Scientist: The target is PTS sugar transporter subunit IIB from Erysipelotrichaceae, or possibly one domain of it: MNFTLARVDERLAHGQIITSWTKYLGVSTIWIVDDQICKDDFMKQVLQLSAPSGIKIEIYSVQQAVDKAEQEKDSSAKVLLLFKRIQYVLDAVKQGLDIKEVNLGNLGSLAGRKSISKNVNLNPAEIEMVKELMEKGLTVYLQMLYTDSKVDIKNMI

The starting design is a 65-residue minibinder: DSEEREYLERRLRRLEDLLRRIREYLRRMEEEGDEEDSDDIEMLRMAERDIEEAIRKAIRKLERL

In silico complex, binder last:
């Protein structure tokens, strides 16, 4: 399995940003990894029917995604991993998902979050999760558009 | 072509049903929801717009057949 991008974005697969990423990366399959959405038939239909043309949306729990990645570890299929929350990235990595970096896309302004950049806001618990990911060897970086430079988060938290 | 027309008509019905359900869900959340639901509301409002556009595109394609 080739995870060409692992991205956290509270908007999930909506909007032109994710469409441009899939075209740039040559990806036609997105995995949405979320323990709540995978149990919600209504939300699954919303995400699948509103998906951009030519994009297949697959929705898994964290454990399902880790298991499927292991079962298909020798596959060359390209997948964009998409998470709504940093917690699910951390859960997946702890369960053995083999990714080396994660892109923080859009994490909006909510009570208790502080601005890290224009589109990324984190609360103290989320900052600790990012630090834990870095301690496990992952690079955590900011990049809204594929044309932007990567900005490593380590000097911003 | 009749096969393409049937496909577009099925897609249109599914999109219209989903749009109605999204709008009902949003209406209920605005009446009963709390701050924790704000990112779900934002995501569903974006989906509402995307589905409205998909409906318009399907109608335009059907008109050209």

How does it sit on the target?

Colleague: The prediction can't place it reliably. Every structure and outcome here comes from assessing computer-modelled interfaces, not from measurement.

Scientist: Might the L18I+M46Y variant be expected to bind more poorly?

Colleague: No; it should bind far better. A definite pose appears. I18, on the binder's first helix, nestles against target F42, V46 and L49, a greasy patch suited to a branched hydrocarbon. Y46, on its second helix, lies against target R11 and H14 and hydrogen-bonds to R11. The mutations' shares can't be separated, and both enter the parent, our best design so far.

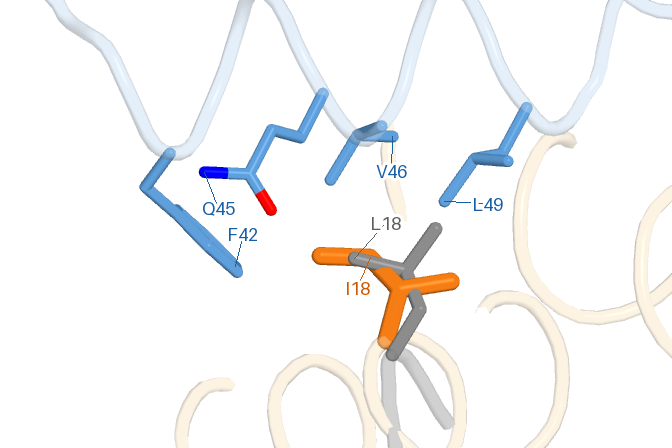
L18I beside target F42, Q45, V46 and L49, with the old side chain gray, the new one orange and target residues blue. In every panel, a dashed line is a polar contact in that particular model; the text follows the consensus of the predictions, so the two can differ.

Scientist: How would Y46Q+D50K change the interaction?

Colleague: It would weaken it greatly, by prediction, leaving no reliable pose. Glutamine removes the ring facing target R11 and H14. Lysine reverses the charge of binder D50, which touches target H14 and hydrogen-bonds to the G15 backbone. Either could be responsible.

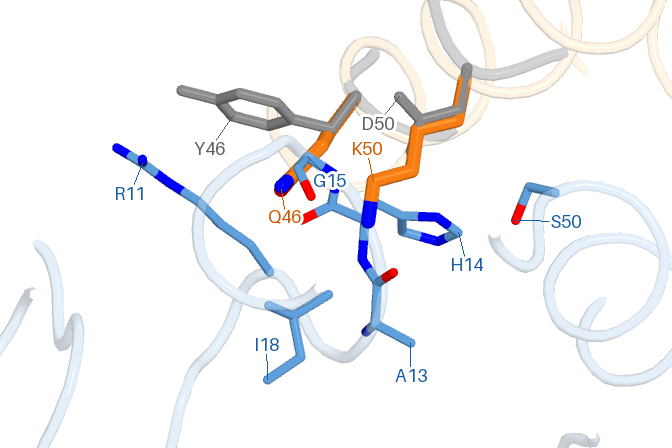
Y46Q+D50K laid onto the parent's pose, near target R11, H14, G15 and S50.

Scientist: What's I18V+M43Q likely to do to binding?

Colleague: Likely diminish it. The smaller valine reaches target Q45 but loses F42. Binder M43, on the second helix, rests on target H14 and the target's own M43. Glutamine gives up H14, touches target K84 and hydrogen-bonds to the E10 backbone. Those polar gains may not repay the lost packing.

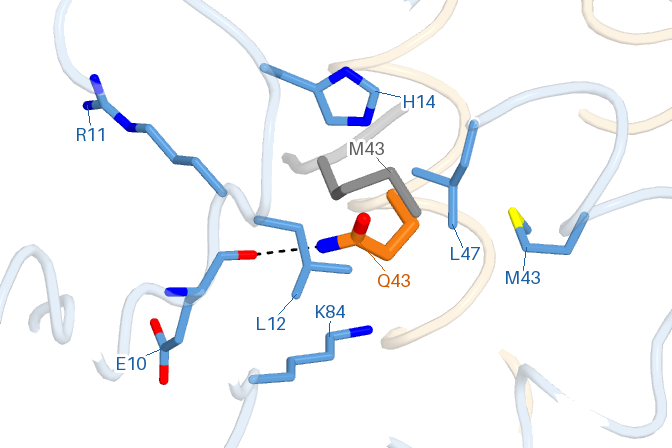
M43Q among target E10, H14, M43 and K84.

Scientist: Does M43A+A47V make the binder stickier?

Colleague: No, it's predicted to be much less sticky, with an uncertain placement. Both binder residues touch target H14 in the parent. Alanine may leave a hollow, or valine may crowd the histidine.

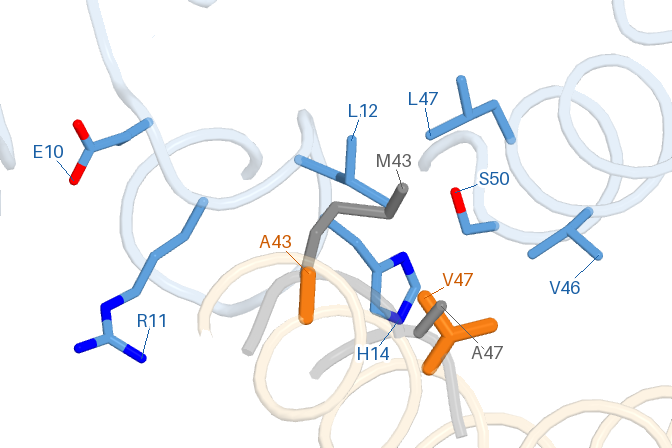
M43A+A47V near target R11, L12, H14 and V46.

Scientist: How would binding shift if the binder took on I18S+I51L?

Colleague: It would likely weaken sharply, and the pose becomes unreliable. Small, polar serine is a poor chemical match for target F42, V46 and L49, though the reshaped side chain at binder position 51, beside target S50, may also contribute.

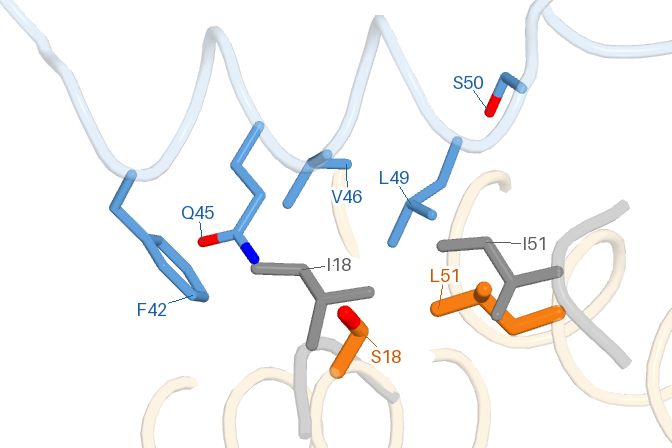
I18S+I51L near target F42, V46, L49 and S50.

Scientist: Is the L15K variant a stronger binder than the parent?

Colleague: No, it's predicted to be weaker. Binder L15, on the first helix, leans on target L49, which lysine only grazes. Binder R21 also loses its hydrogen bond to target Q45, and binder A47 leaves target H14. Leucine's nonpolar bulk may help seat the helix.

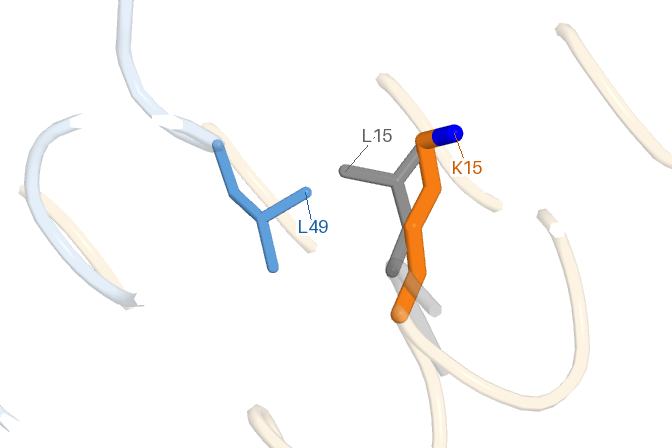
L15K beside target L49.

Scientist: Might L15A be expected to bind more poorly?

Colleague: Yes, poorer binding is expected. Alanine still touches target L49, and binder D50 and I51 pick up packing, but the same R21 and A47 contacts disappear. That suggests being nonpolar isn't enough here, and leucine's size matters too.

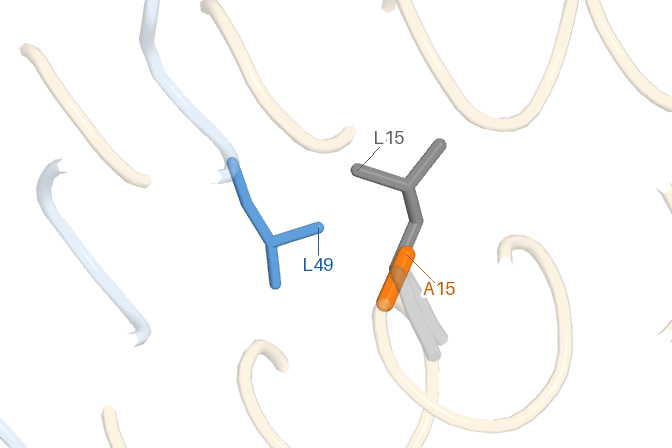
L15A beside target L49.

Scientist: How would D39T change the interaction?

Colleague: It should strengthen it, so this becomes the parent. Binder D39, on the second helix, forms a salt bridge with target R85 but sits close to the equally negative E10. Neutral threonine rests against E10 and hydrogen-bonds to target K84. Relieving the repulsion seems worth more than the salt bridge.

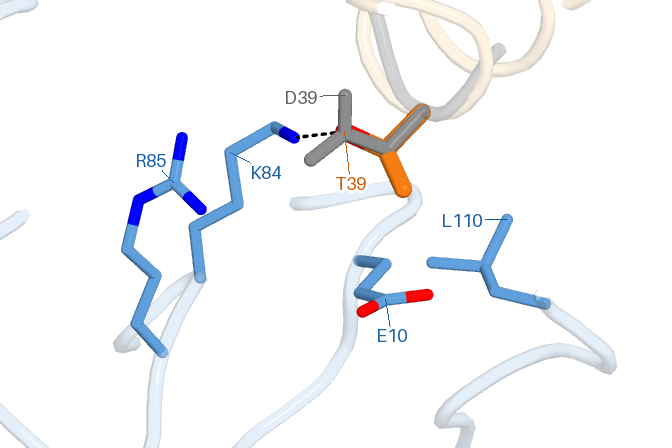
D39T among target E10, K84, R85 and L110.

Scientist: What's D50N likely to do to binding?

Colleague: Likely diminish it severely, with no dependable pose. In this parent, binder D50 hydrogen-bonds to target H14 and the G15 backbone. Asparagine is nearly the same size but loses the charge and swaps an acceptor oxygen for a donor group, so the carboxylate itself appears important.

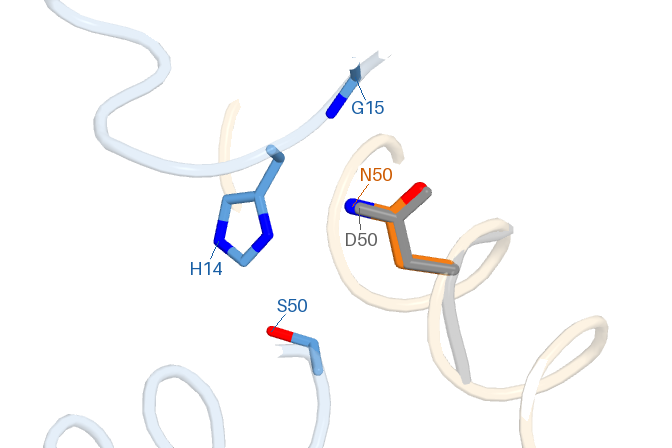
D50N laid onto the parent's pose, near target H14, G15 and S50.

Scientist: Does M43N+I51Q make it stickier?

Colleague: No, far less sticky in the prediction, which can't settle on a pose. Binder M43 lies against target R11, H14 and M43, and binder I51 against target L49 and S50. Polar amides probably replace that packing poorly, though neither is tested alone.

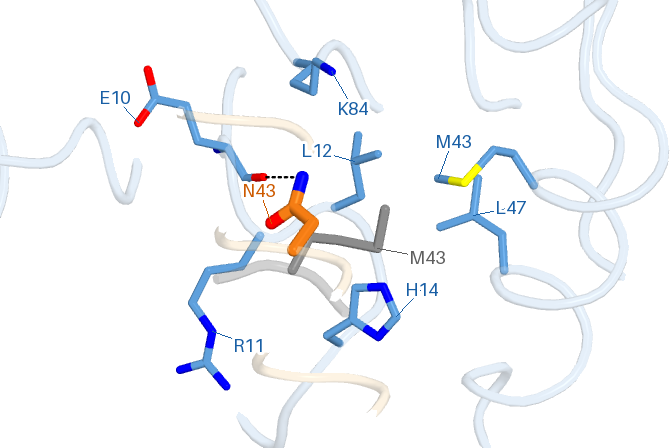
M43N near target R11, L12, H14 and M43.

Scientist: How would binding shift with R14V+Y25R?

Colleague: It would likely weaken a great deal. On the first helix, V14 retains the contact with target L49, while R25 still touches target F42 and adds a salt bridge to target D40. Elsewhere, some contacts form and others go, including binder M43's with target R11. The contacts don't readily explain so large a drop.

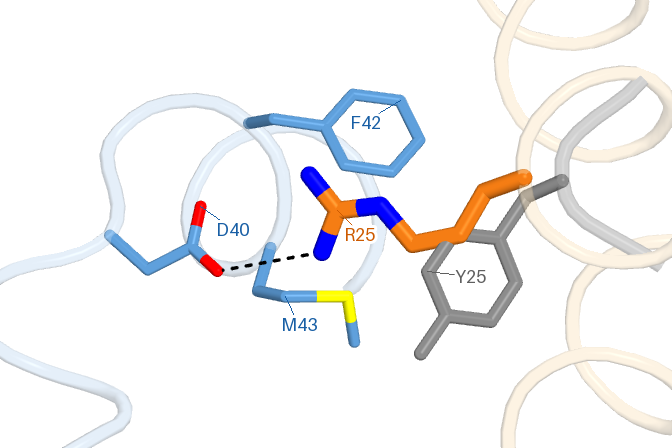
Y25R near target D40, F42 and M43.

Scientist: Is D40M+Y46Q a stronger binder than the parent?

Colleague: No, it's predicted to be much weaker and can't be placed reliably. Methionine can't make binder D40's salt bridge with target K84, and glutamine again removes the ring against target R11 and H14. Both Y46Q variants fare badly, but each carries another mutation.

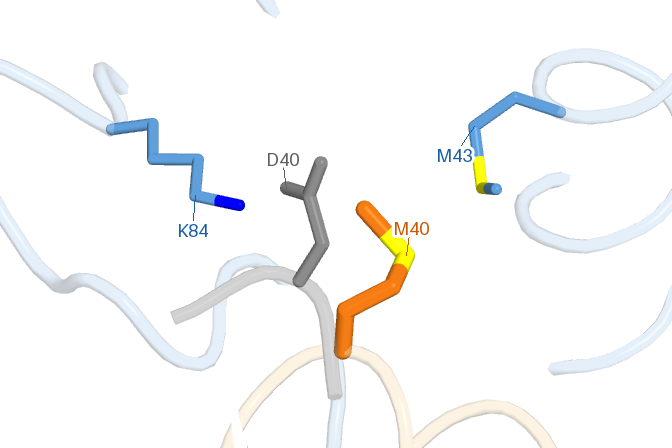
D40M near target M43 and K84.

Scientist: Might E42R+A54N be expected to bind more poorly?

Colleague: No; it should bind better, and both mutations join the parent. On the second helix, E42 only brushes target R11, whereas the longer arginine hydrogen-bonds to the backbone of target S109. Binder A54 has no consistent contact, whereas asparagine hydrogen-bonds to the backbone of target L49, S50 and A51. Either may account for the gain, which comes despite binder M43 and A47 leaving target H14.

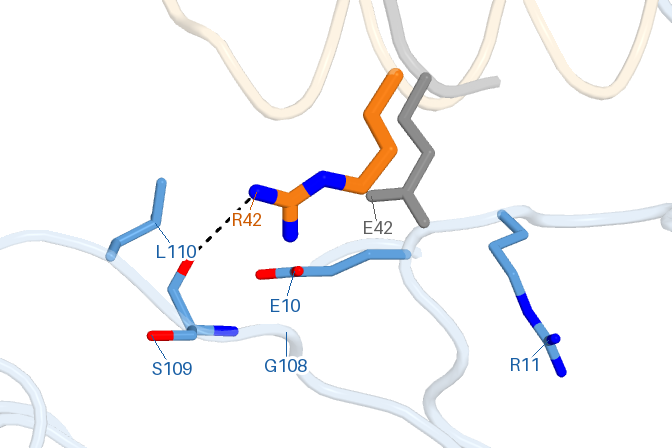
E42R near target R11, G108, S109 and L110.

Scientist: How would R42F+D50Q change the interaction?

Colleague: It's expected to weaken it greatly. Phenylalanine touches target R11 but can't hydrogen-bond to S109. Glutamine stays against target S50 but loses the bond to the G15 backbone, and binder T39 loses its bond to target K84. This fits a need for aspartate at binder position 50, without isolating it.

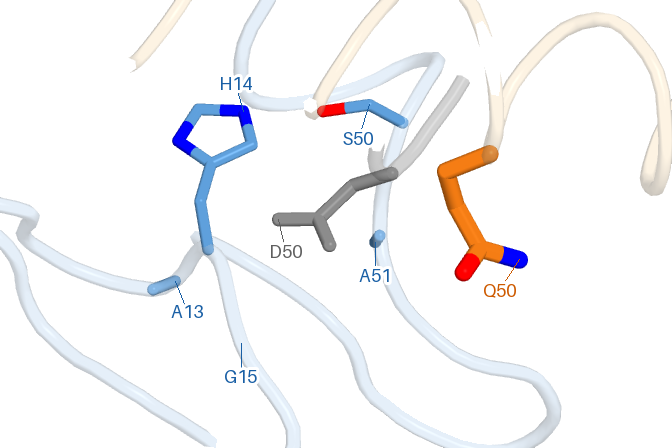
D50Q near target H14, G15 and S50.

Scientist: What's Y46R likely to do to binding?

Colleague: Likely diminish it. Arginine hydrogen-bonds to target H14 but abandons target R11, and binder R42 loses its bond to target S109. A flat, neutral ring probably suits the spot beside R11 better than another positive charge does.

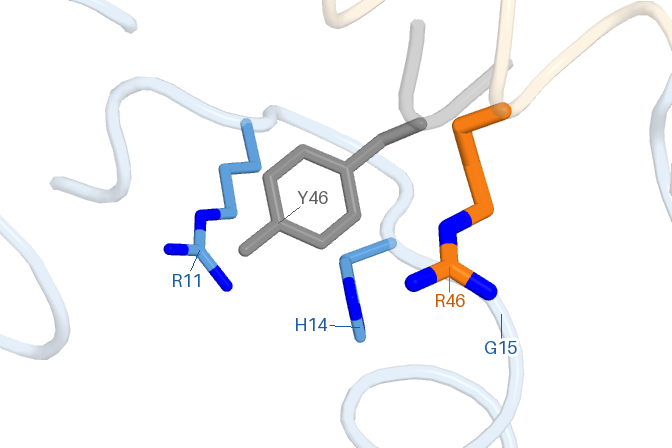
Y46R near target R11, H14 and G15.

Scientist: Does Y25W make the binder stickier?

Colleague: No, it should be about equally sticky, so the parent stays. Tryptophan keeps tyrosine's contact with target F42 and also reaches target M43, while binder R21 loses its bond to target Q45. Either aromatic seems to serve.

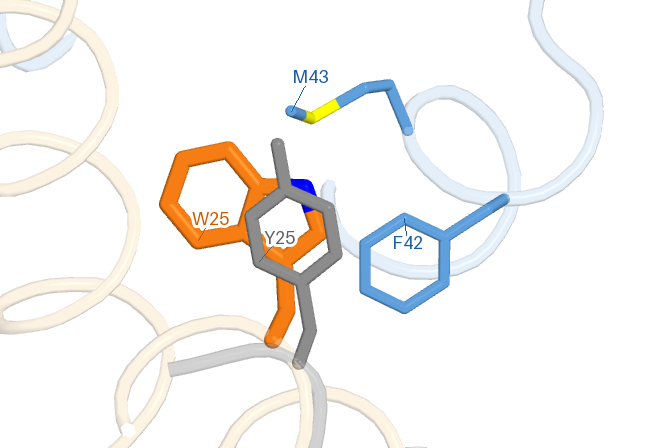
Y25W beside target F42 and M43.

Scientist: How would binding shift if the binder took on I51L?

Colleague: It would likely weaken. Leucine touches target L49 as well as S50, and binder M43 and A47 return to target H14. However, binder M43 leaves target L12, and the bond from binder R21 to target Q45 goes. Branching may matter, but the contacts give no clear explanation.

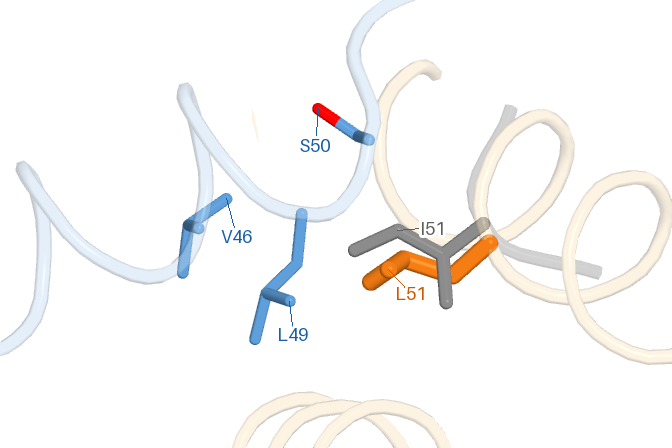
I51L near target V46, L49 and S50.

Scientist: Which design comes out best overall?

Colleague: The one carrying L18I+D39T+E42R+M46Y+A54N, which has a well-defined modelled interface and is predicted to bind far better than the start: DSEEREYLERRLRRLEDILRRIREYLRRMEEEGDEEDSTDIRMLRYAERDIEENIRKAIRKLERL

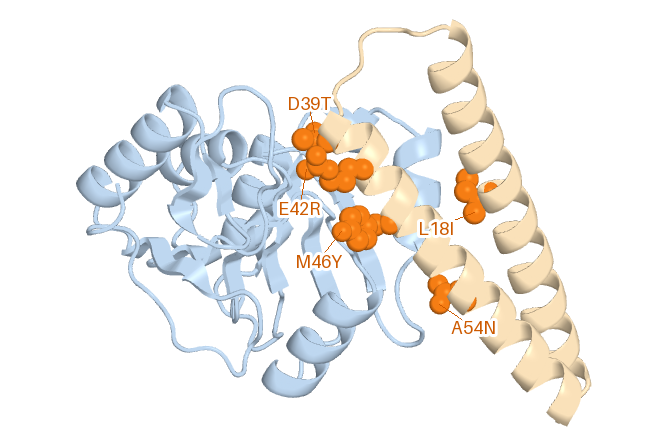
The final complex, with the target pale blue, the binder pale orange and side chains that differ from the start as orange spheres.

Scientist: So what does this target want from a binder?

Colleague: The predictions favor a first helix that covers target F42, V46 and L49 with sizeable hydrophobic side chains: L15, I18, I22 and an aromatic at 25. On the second helix, they favor M43 and L44 against target M43, Y46 against target R11 and H14, and I51 against target S50.

Around that packing, they favor aspartate at binder position 50 for the target's G15 backbone, and neutral T39 beside target E10. Binder D40 pairs with target K84, and binder R42 and N54 bond to the target's backbone, though none of those three is tested alone.

They disfavor a negative charge at binder position 39, losing the carboxylate at 50, lysine or alanine at 15, arginine at 46 and leucine at 51. Paired mutations also caution against small or polar residues at 18 and 43. An extra contact is not enough in itself, since several variants gain a hydrogen bond or salt bridge and are still predicted to bind more weakly.